# Designing a minibinder against a glyoxalase-family enzyme

A tryptophan sat in a loop at one end of the site, offering both a broad ring to pack against and a hydrogen-bond donor. Nearby lay a phenylalanine, a tyrosine and a strand edge open to backbone pairing. This surface belonged to our target, a catechol 2,3-dioxygenase-like lactoylglutathione lyase family enzyme from Actinomycetes. All structures and binding effects here were computed, and none was tested at the bench.

Target: MSVTSLYPVLMSRDVDAAASFYRDVIGFETTFESDWYVSLRLGAFELAILAYDHSTVPAGYRELPRGVIVNLEVGDVDAVHKQLAGRTGMNVVLPLRDEDFGQRHFIVAAPDGVLLDIIQPVAPSEDYASAYAQP

Starting binder: GGEWMSFDELEARLLREVVERPAASLTLRTERDGDRVRVLEAPFRPASSGRDAAERVRRTARAVRRFFALLRRSR

Computed backbone of the complex, before any changes:
Amino acid sequence: MSVTSLYPVLMSRDVDAAASFYRDVIGFETTFESDWYVSLRLGAFELAILAYDHSTVPAGYRELPRGVIVNLEVGDVDAVHKQLAGRTGMNVVLPLRDEDFGQRHFIVAAPDGVLLDIIQPVAPSEDYASAYAQP
Amino acid sequence: GGEWMSFDELEARLLREVVERPAASLTLRTERDGDRVRVLEAPFRPASSGRDAAERVRRTARAVRRFFALLRRSR
């Protein structure tokens, strides 16, 4: 198997609103836009928004996303948090924090039930690193 | 009032325009009658000159192809 690209297609109840979130809040840019499908890129990374009930979706699968976290690894999570957390209407569901295992991150709710976990790798805590140094 | 055309004809036209303009994005509104389509609006955002303009054009062209693949499945 030779994979040449990977891009999620996130089903949405309101394609315009979802696309606007990824464009205006997260900083994706639109490459293609229609009433029922929007293609987005952020550097080399791509995702798309699709009307959940569009006939291109097989019958029995026309549903909103469930159980999806999209991870965005960033170089400076504090700068991203400052930019995003002050926006009116932003739903930060996990406040910015360090995890013992080496992540500094926060989580926001995106449209249609998708979570965005915005992550900067950091050194693990001393206590956690000590536990892992023991055989 | 544009002319009715096949999906293949419209896709080919849009791909040429994306390359020739060049385009960093395309918005498309159409009217469909079976396997024929008529363009109502197709505004584009130009690719700015710069280091990644060619990449933006390639990705926009790829997005056009992806859209038409889905459209053909929905017939």

The 75-residue binder paired its first strand with the target's T31 and E33 and laid its second helix alongside. Every mutation was in the binder, and each mutant was compared with the parent, the best design up to that point.

## 1. L70I

L70, in the second helix, packed against the target's W36 and Y37, and its backbone hydrogen-bonded to T56. Isoleucine was predicted to impair binding severely, leaving no reliable docked arrangement. Its branch next to the backbone may have suited this helical position poorly.

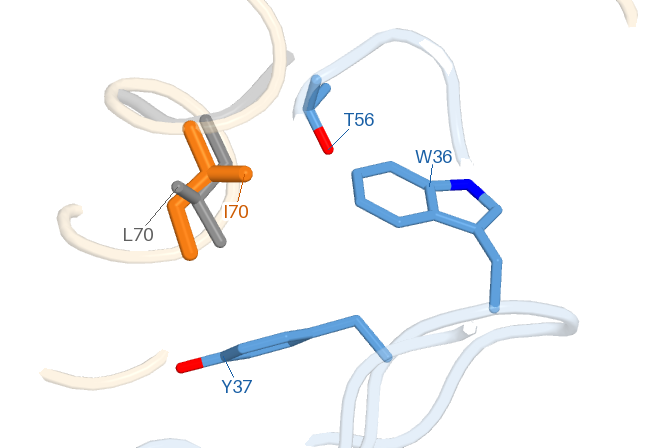
L70I beside the target's W36, Y37 and T56, with the old side chain gray, the new one orange and target residues blue. In every panel, a dashed line is a polar contact in that particular model; a bond that most other predictions lack is treated as absent in the text.

## 2. L28K, R45Y and R59K

L28 lay against the target's F32 and paired with the E33 backbone, while R45, in the second strand, grazed E29 and T30. The helical R59 touched the target's R41 and A44 and formed a salt bridge with E46. Predicted affinity was far lower, and the complex could not be modelled with confidence. Putting a charge against F32 was one plausible cause.

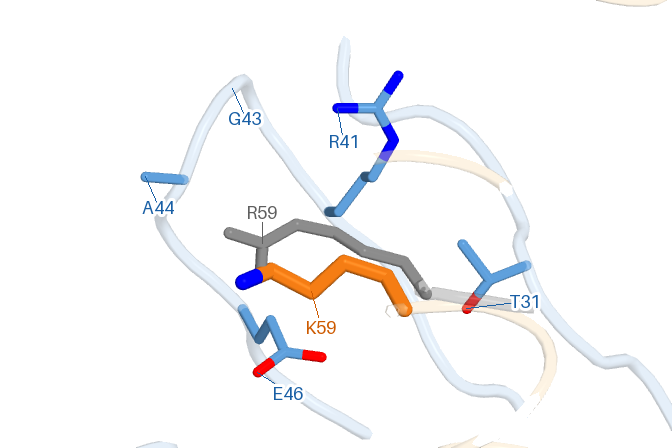
R59K with the target's T31, R41, G43, A44 and E46.

## 3. A24S, S25A and T30Y

Along the binder's first strand, A24 brushed the target's T30 and T31, S25 rested on T31, and the binder's own T30 had no steady partner. This mutant was predicted to improve binding and became the parent.

S24 and A25 behaved much as before, but Y30 reached the target's W36 with a hydrogen bond. The binder's R75 backbone bonded to the target's S55, while L70 lost its bond to T56 and S74 its packing there. Tyrosine's reach offered a likely explanation, though it was never tested alone.

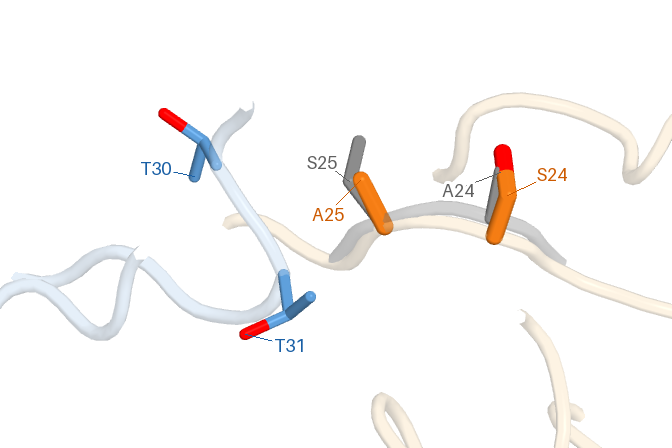
S25A and A24S beside the target's T30 and T31.

## 4. L26F, R45Y and R56K

L26 paired with the target's T31 and E33 backbone and packed on F32. R45 skimmed the target's T30, and the helical R56 made a salt bridge with E29, close to R41. Together the mutations were expected to hurt badly. No dependable complex emerged, so the cause remained unclear.

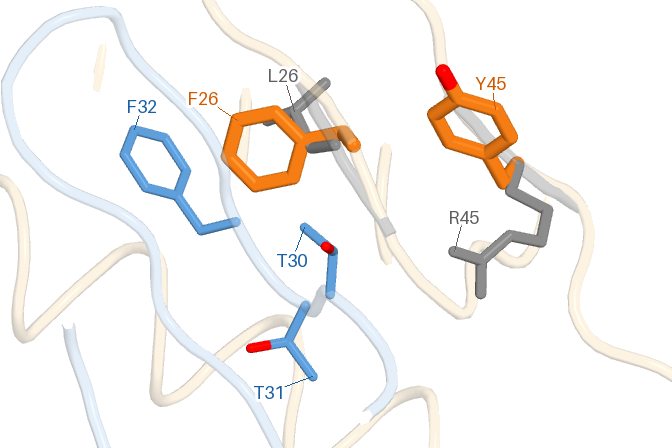
L26F and R45Y near the target's T30, T31 and F32.

## 5. T27V and R75P

T27 touched and hydrogen-bonded to the target's E33, and R75, at the binder's tail, bonded to S55 through its backbone. Predicted affinity was lower. V27 and P75 rested on those same partners, but both bonds disappeared. Valine's missing hydroxyl and proline's missing backbone NH might each have contributed.

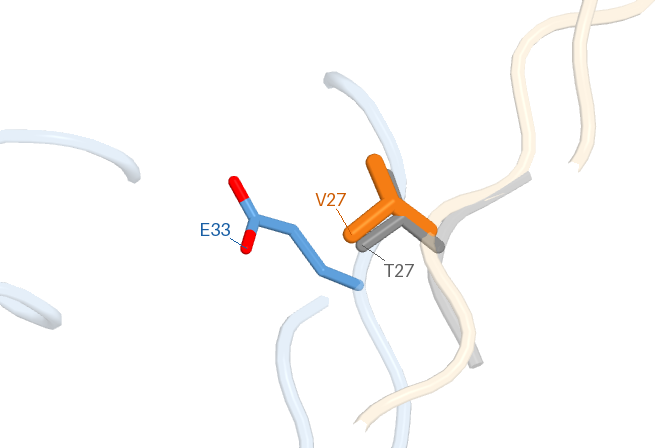
T27V beside the target's E33.

## 6. L26M, V64A and L70A

L26 and the helical V64 both touched the target's F32, while L70 covered W36 and Y37. The combination was predicted to impair binding greatly. M26 and A64 kept their contacts, but A70 left the aromatic pair and only grazed the target's T56. Uncovering those rings probably mattered.

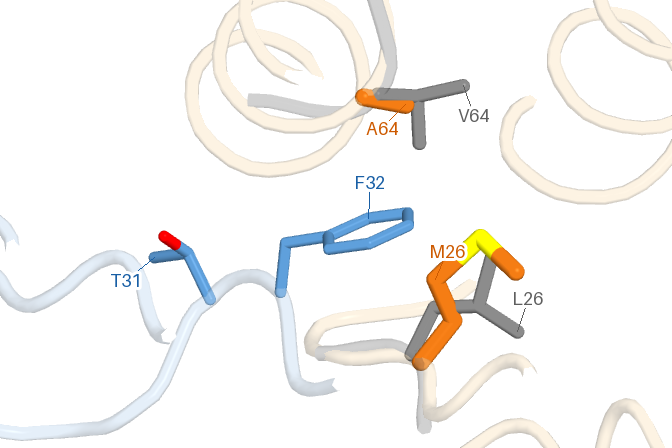
L26M and V64A with the target's T31 and F32.

## 7. P43R and R51P

Neither P43, in the second strand, nor R51, in a loop, had a steady target contact. The pair was expected to help, and both were carried forward.

The new residues also stayed clear of the target. Elsewhere, R45 bonded to the target's T30 backbone, S74 returned to T56, and V64 eased off F32. The benefit seemed indirect, perhaps from freeing a strand of proline and stiffening a loop.

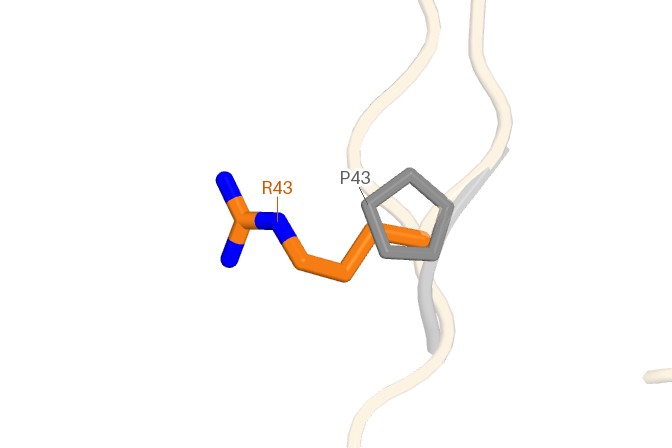
P43R, with no target residue close enough to be drawn.

## 8. R59H

R59 formed a salt bridge with the target's E46 and touched A44, but also pressed against the positive R41. With histidine, predicted affinity was higher, and this mutant became the parent.

H59 packed against all three and hydrogen-bonded to E46. The binder's E55 gained a salt bridge with the target's R41, although T27 lost its bond to E33. A compact, mostly neutral ring probably eased repulsion while still serving the glutamate.

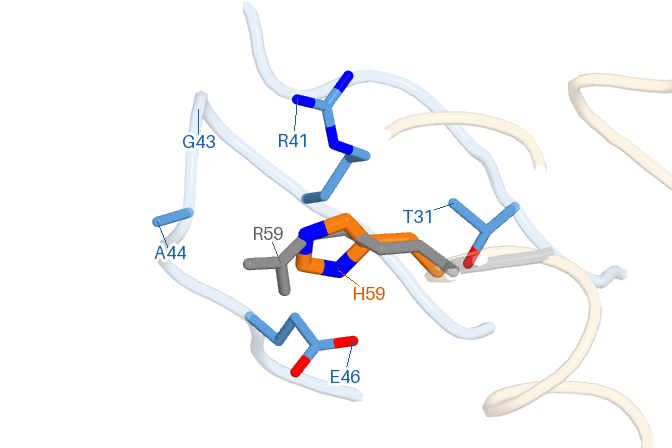
R59H among the target's T31, R41, G43, A44 and E46.

## 9. R62F and V64F

In the helix, R62 formed a salt bridge with the target's E46, and V64 only just reached F32. Two phenylalanines were expected to hurt considerably. F64 packed on F32, but F62 found no steady partner, and the binder's A63, R66 and L70 each lost an interaction. Added bulk may have unseated the helix.

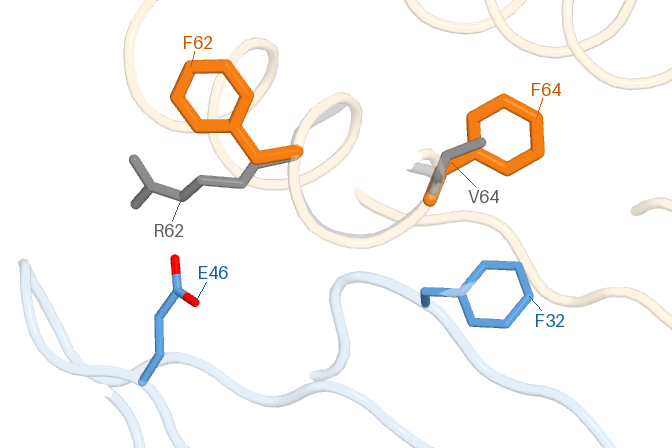
R62F and V64F with the target's F32 and E46.

## 10. A25L and L26Y

A25 sat on the target's T31, and L26 paired with T31 and E33 while touching F32. Predicted affinity fell sharply. L25 now met F32, and Y26 moved onto the target's T30, keeping its backbone pairing only with E33. The larger side chains apparently displaced the strand.

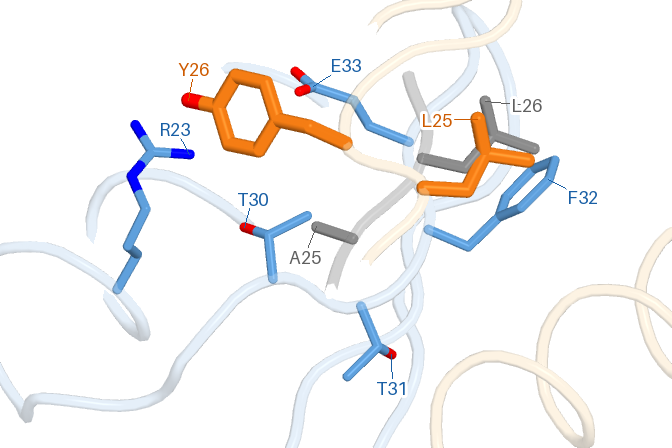
L26Y and A25L beside the target's R23, T30, T31, F32 and E33.

## 11. R62E

This mutation reversed the charge of R62, a salt-bridge partner of the target's E46. Predicted affinity was essentially unchanged, and the parent was retained. E62 sat near a like charge without evident cost, suggesting that the bridge was dispensable, perhaps because the binder's H59 and R66 still engaged E46.

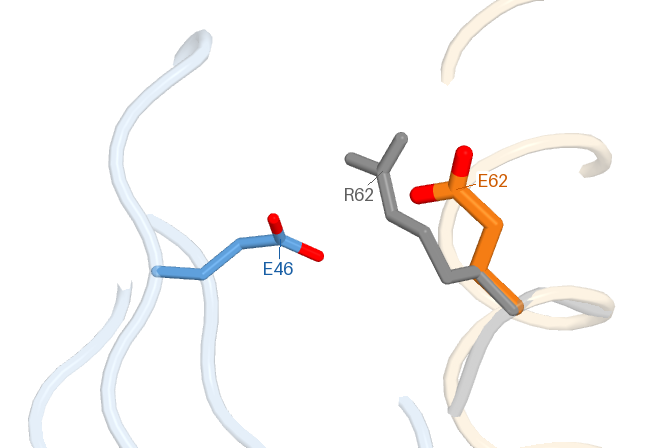
R62E beside the target's E46.

## 12. L70I and L71I

L70 packed on the target's W36, Y37 and T56, with a backbone bond to the last, while L71 brushed W36. The mutant was predicted to impair binding. Both isoleucines kept the side-chain contacts, but the backbone bonds from position 70 to T56 and from R75 to the target's S55 vanished. As with the first mutant, branching near the backbone may have disturbed the helix end.

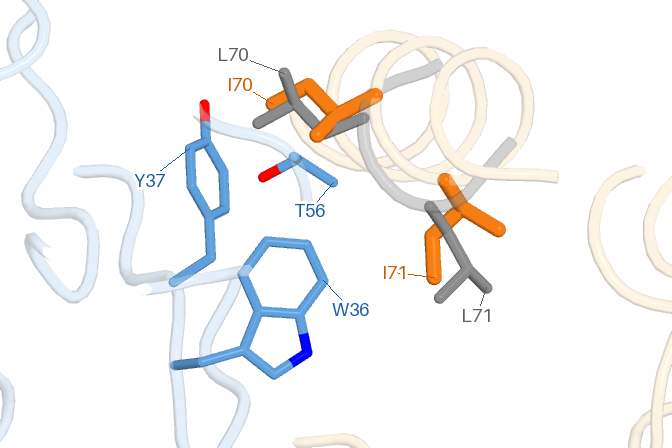
L70I and L71I with the target's W36, Y37 and T56.

## 13. L28H

L28 combined packing on the target's F32 with backbone pairing to E33. Histidine was expected to hurt a great deal. H28 kept the pairing but left F32, and the neighboring L26 lost both F32 and its backbone bond to T31. New polar contacts with the target's E29 and E33 did not compensate, suggesting that nonpolar packing here held the strand in place.

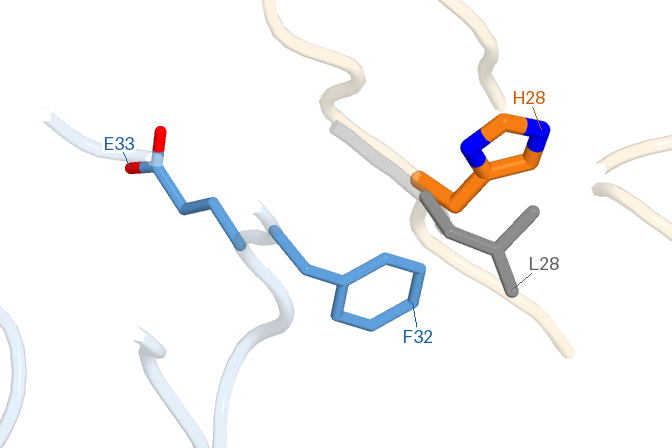
L28H beside the target's F32 and E33.

## 14. R62K and R66W

Both helical arginines formed salt bridges with the target's E46, and R66 also hydrogen-bonded to S5 and Y7 and lay against the Y7 ring. Predicted affinity was much lower. K62 kept its bridge and reached S5, whereas W66 merely packed on the target's Y37. Since position 62 had tolerated charge reversal, losing R66 seemed the likelier cause.

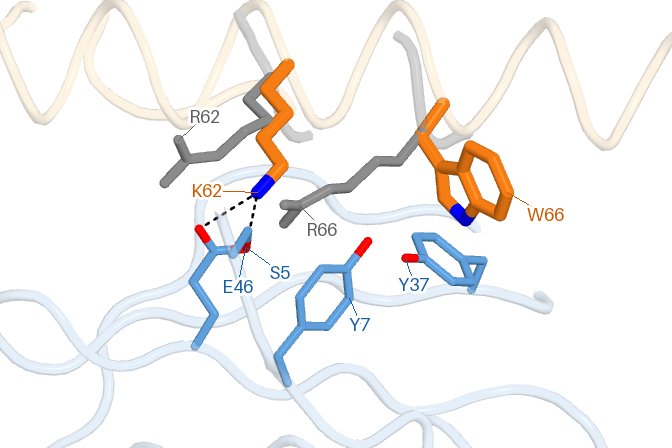
R66W and R62K with the target's S5, Y7, Y37 and E46.

## 15. Y30I, S74N and R75N

Y30 hydrogen-bonded to the target's W36, while in the tail S74 touched T56 and the R75 backbone bonded to S55. These mutations were expected to hurt. N74 picked up S55, but I30 and N75 had no steady partners. Losing the tyrosine's bond may have contributed, though the tail changed too.

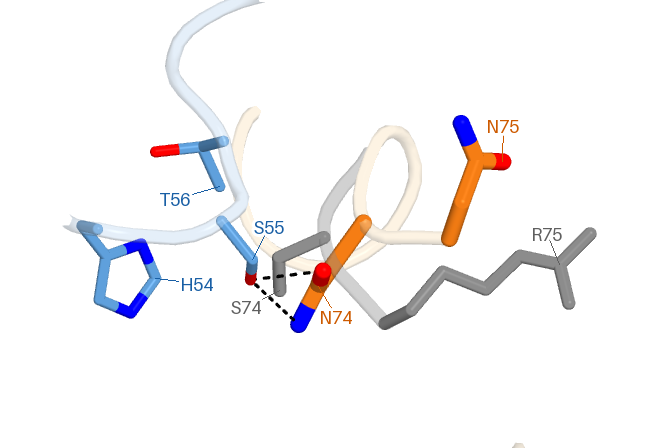
S74N and R75N near the target's H54, S55 and T56.

## 16. L28H and R66K

L28 rested on the target's F32 and paired with E33, and R66 linked S5, Y7 and E46. The pair was predicted to impair binding heavily, and no trustworthy placement was found. L28H had been damaging alone, so this said little about lysine at 66.

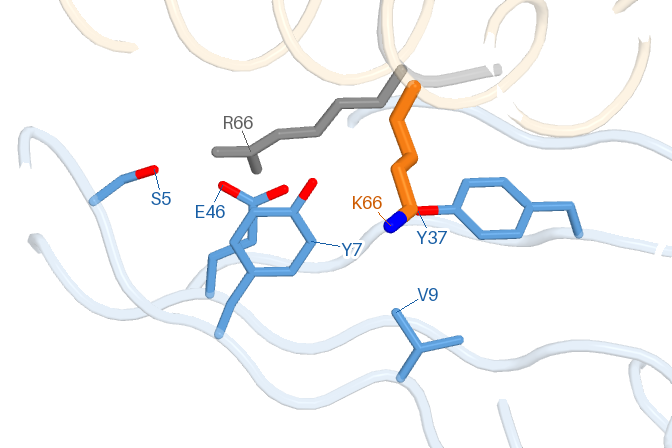
R66K with the target's S5, Y7, V9, Y37 and E46.

## 17. F67Y

F67 nestled from the helix among the target's F32, W36 and Y37. One added hydroxyl left predicted affinity far lower. Y67 kept the packing, touched the target's S34 and hydrogen-bonded to W36, but the binder's Y30 lost its own bond there, and L70 and R75 lost their backbone bonds. The hydroxyl may have competed with Y30 and shifted the helix.

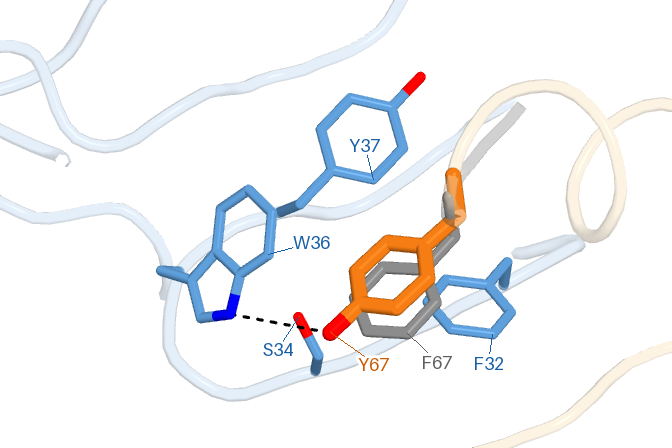
F67Y among the target's F32, S34, W36 and Y37.

## 18. R56W, R66I and R75S

R56 formed a salt bridge with the target's E29, R66 engaged S5, Y7 and E46, and the R75 backbone bonded to S55. The mutant was expected to hurt substantially. W56 spread over the target's E29, T30, T31 and R41, but I66 scarcely reached Y7 and Y37, and S75 had no steady contact. Extra packing apparently could not replace the lost polar interactions.

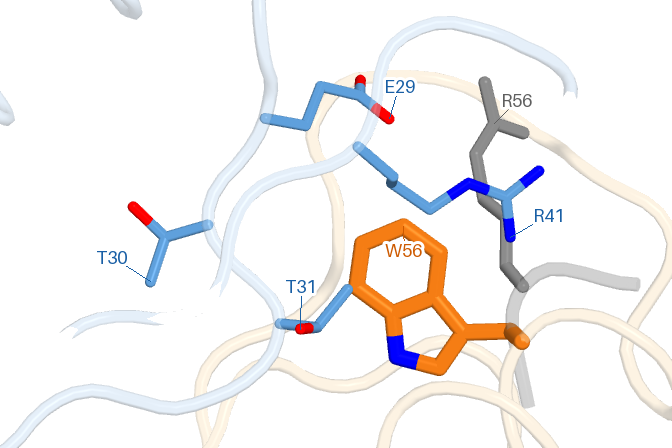
R56W with the target's E29, T30, T31 and R41.

## What the target wanted

The best design was the eighth mutant, carrying A24S, S25A, T30Y, P43R, R51P and R59H. Its interface was modelled with confidence, and its predicted affinity was far higher than that of the start.

Final binder: GGEWMSFDELEARLLREVVERPASALTLRYERDGDRVRVLEARFRPASSGPDAAERVRHTARAVRRFFALLRRSR

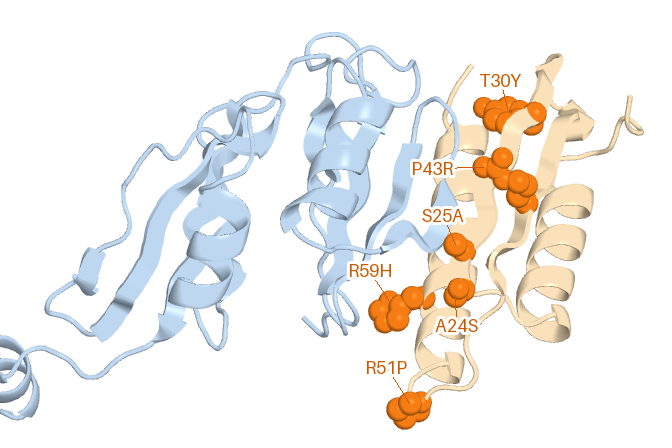
The final complex, with the target pale blue, the binder pale orange and side chains that differ from the start as orange spheres.

The predictions favored a binder strand paired with the target's T31 and E33, with a small residue at 25 and leucines at 26 and 28 against F32. Over the target's W36 and Y37, they favored phenylalanine at 67 and leucine at 70, with a tyrosine at 30 bonding to W36.

Around the polar part of the site, they favored histidine at 59 between the target's R41 and E46, with the binder's D52 and E55 meeting R41. Arginines at 66, for the target's S5, Y7 and E46, and at 56, for E29, looked worth keeping, although neither was changed alone. Position 62 tolerated either charge.

The clearest things to avoid were histidine at 28, tyrosine at 67 and isoleucine at 70, with combined mutations also warning against bulk at 25 and 26. In these models, a new contact was a poor trade when it disturbed the strand pairing or the fit around the target's aromatic rings.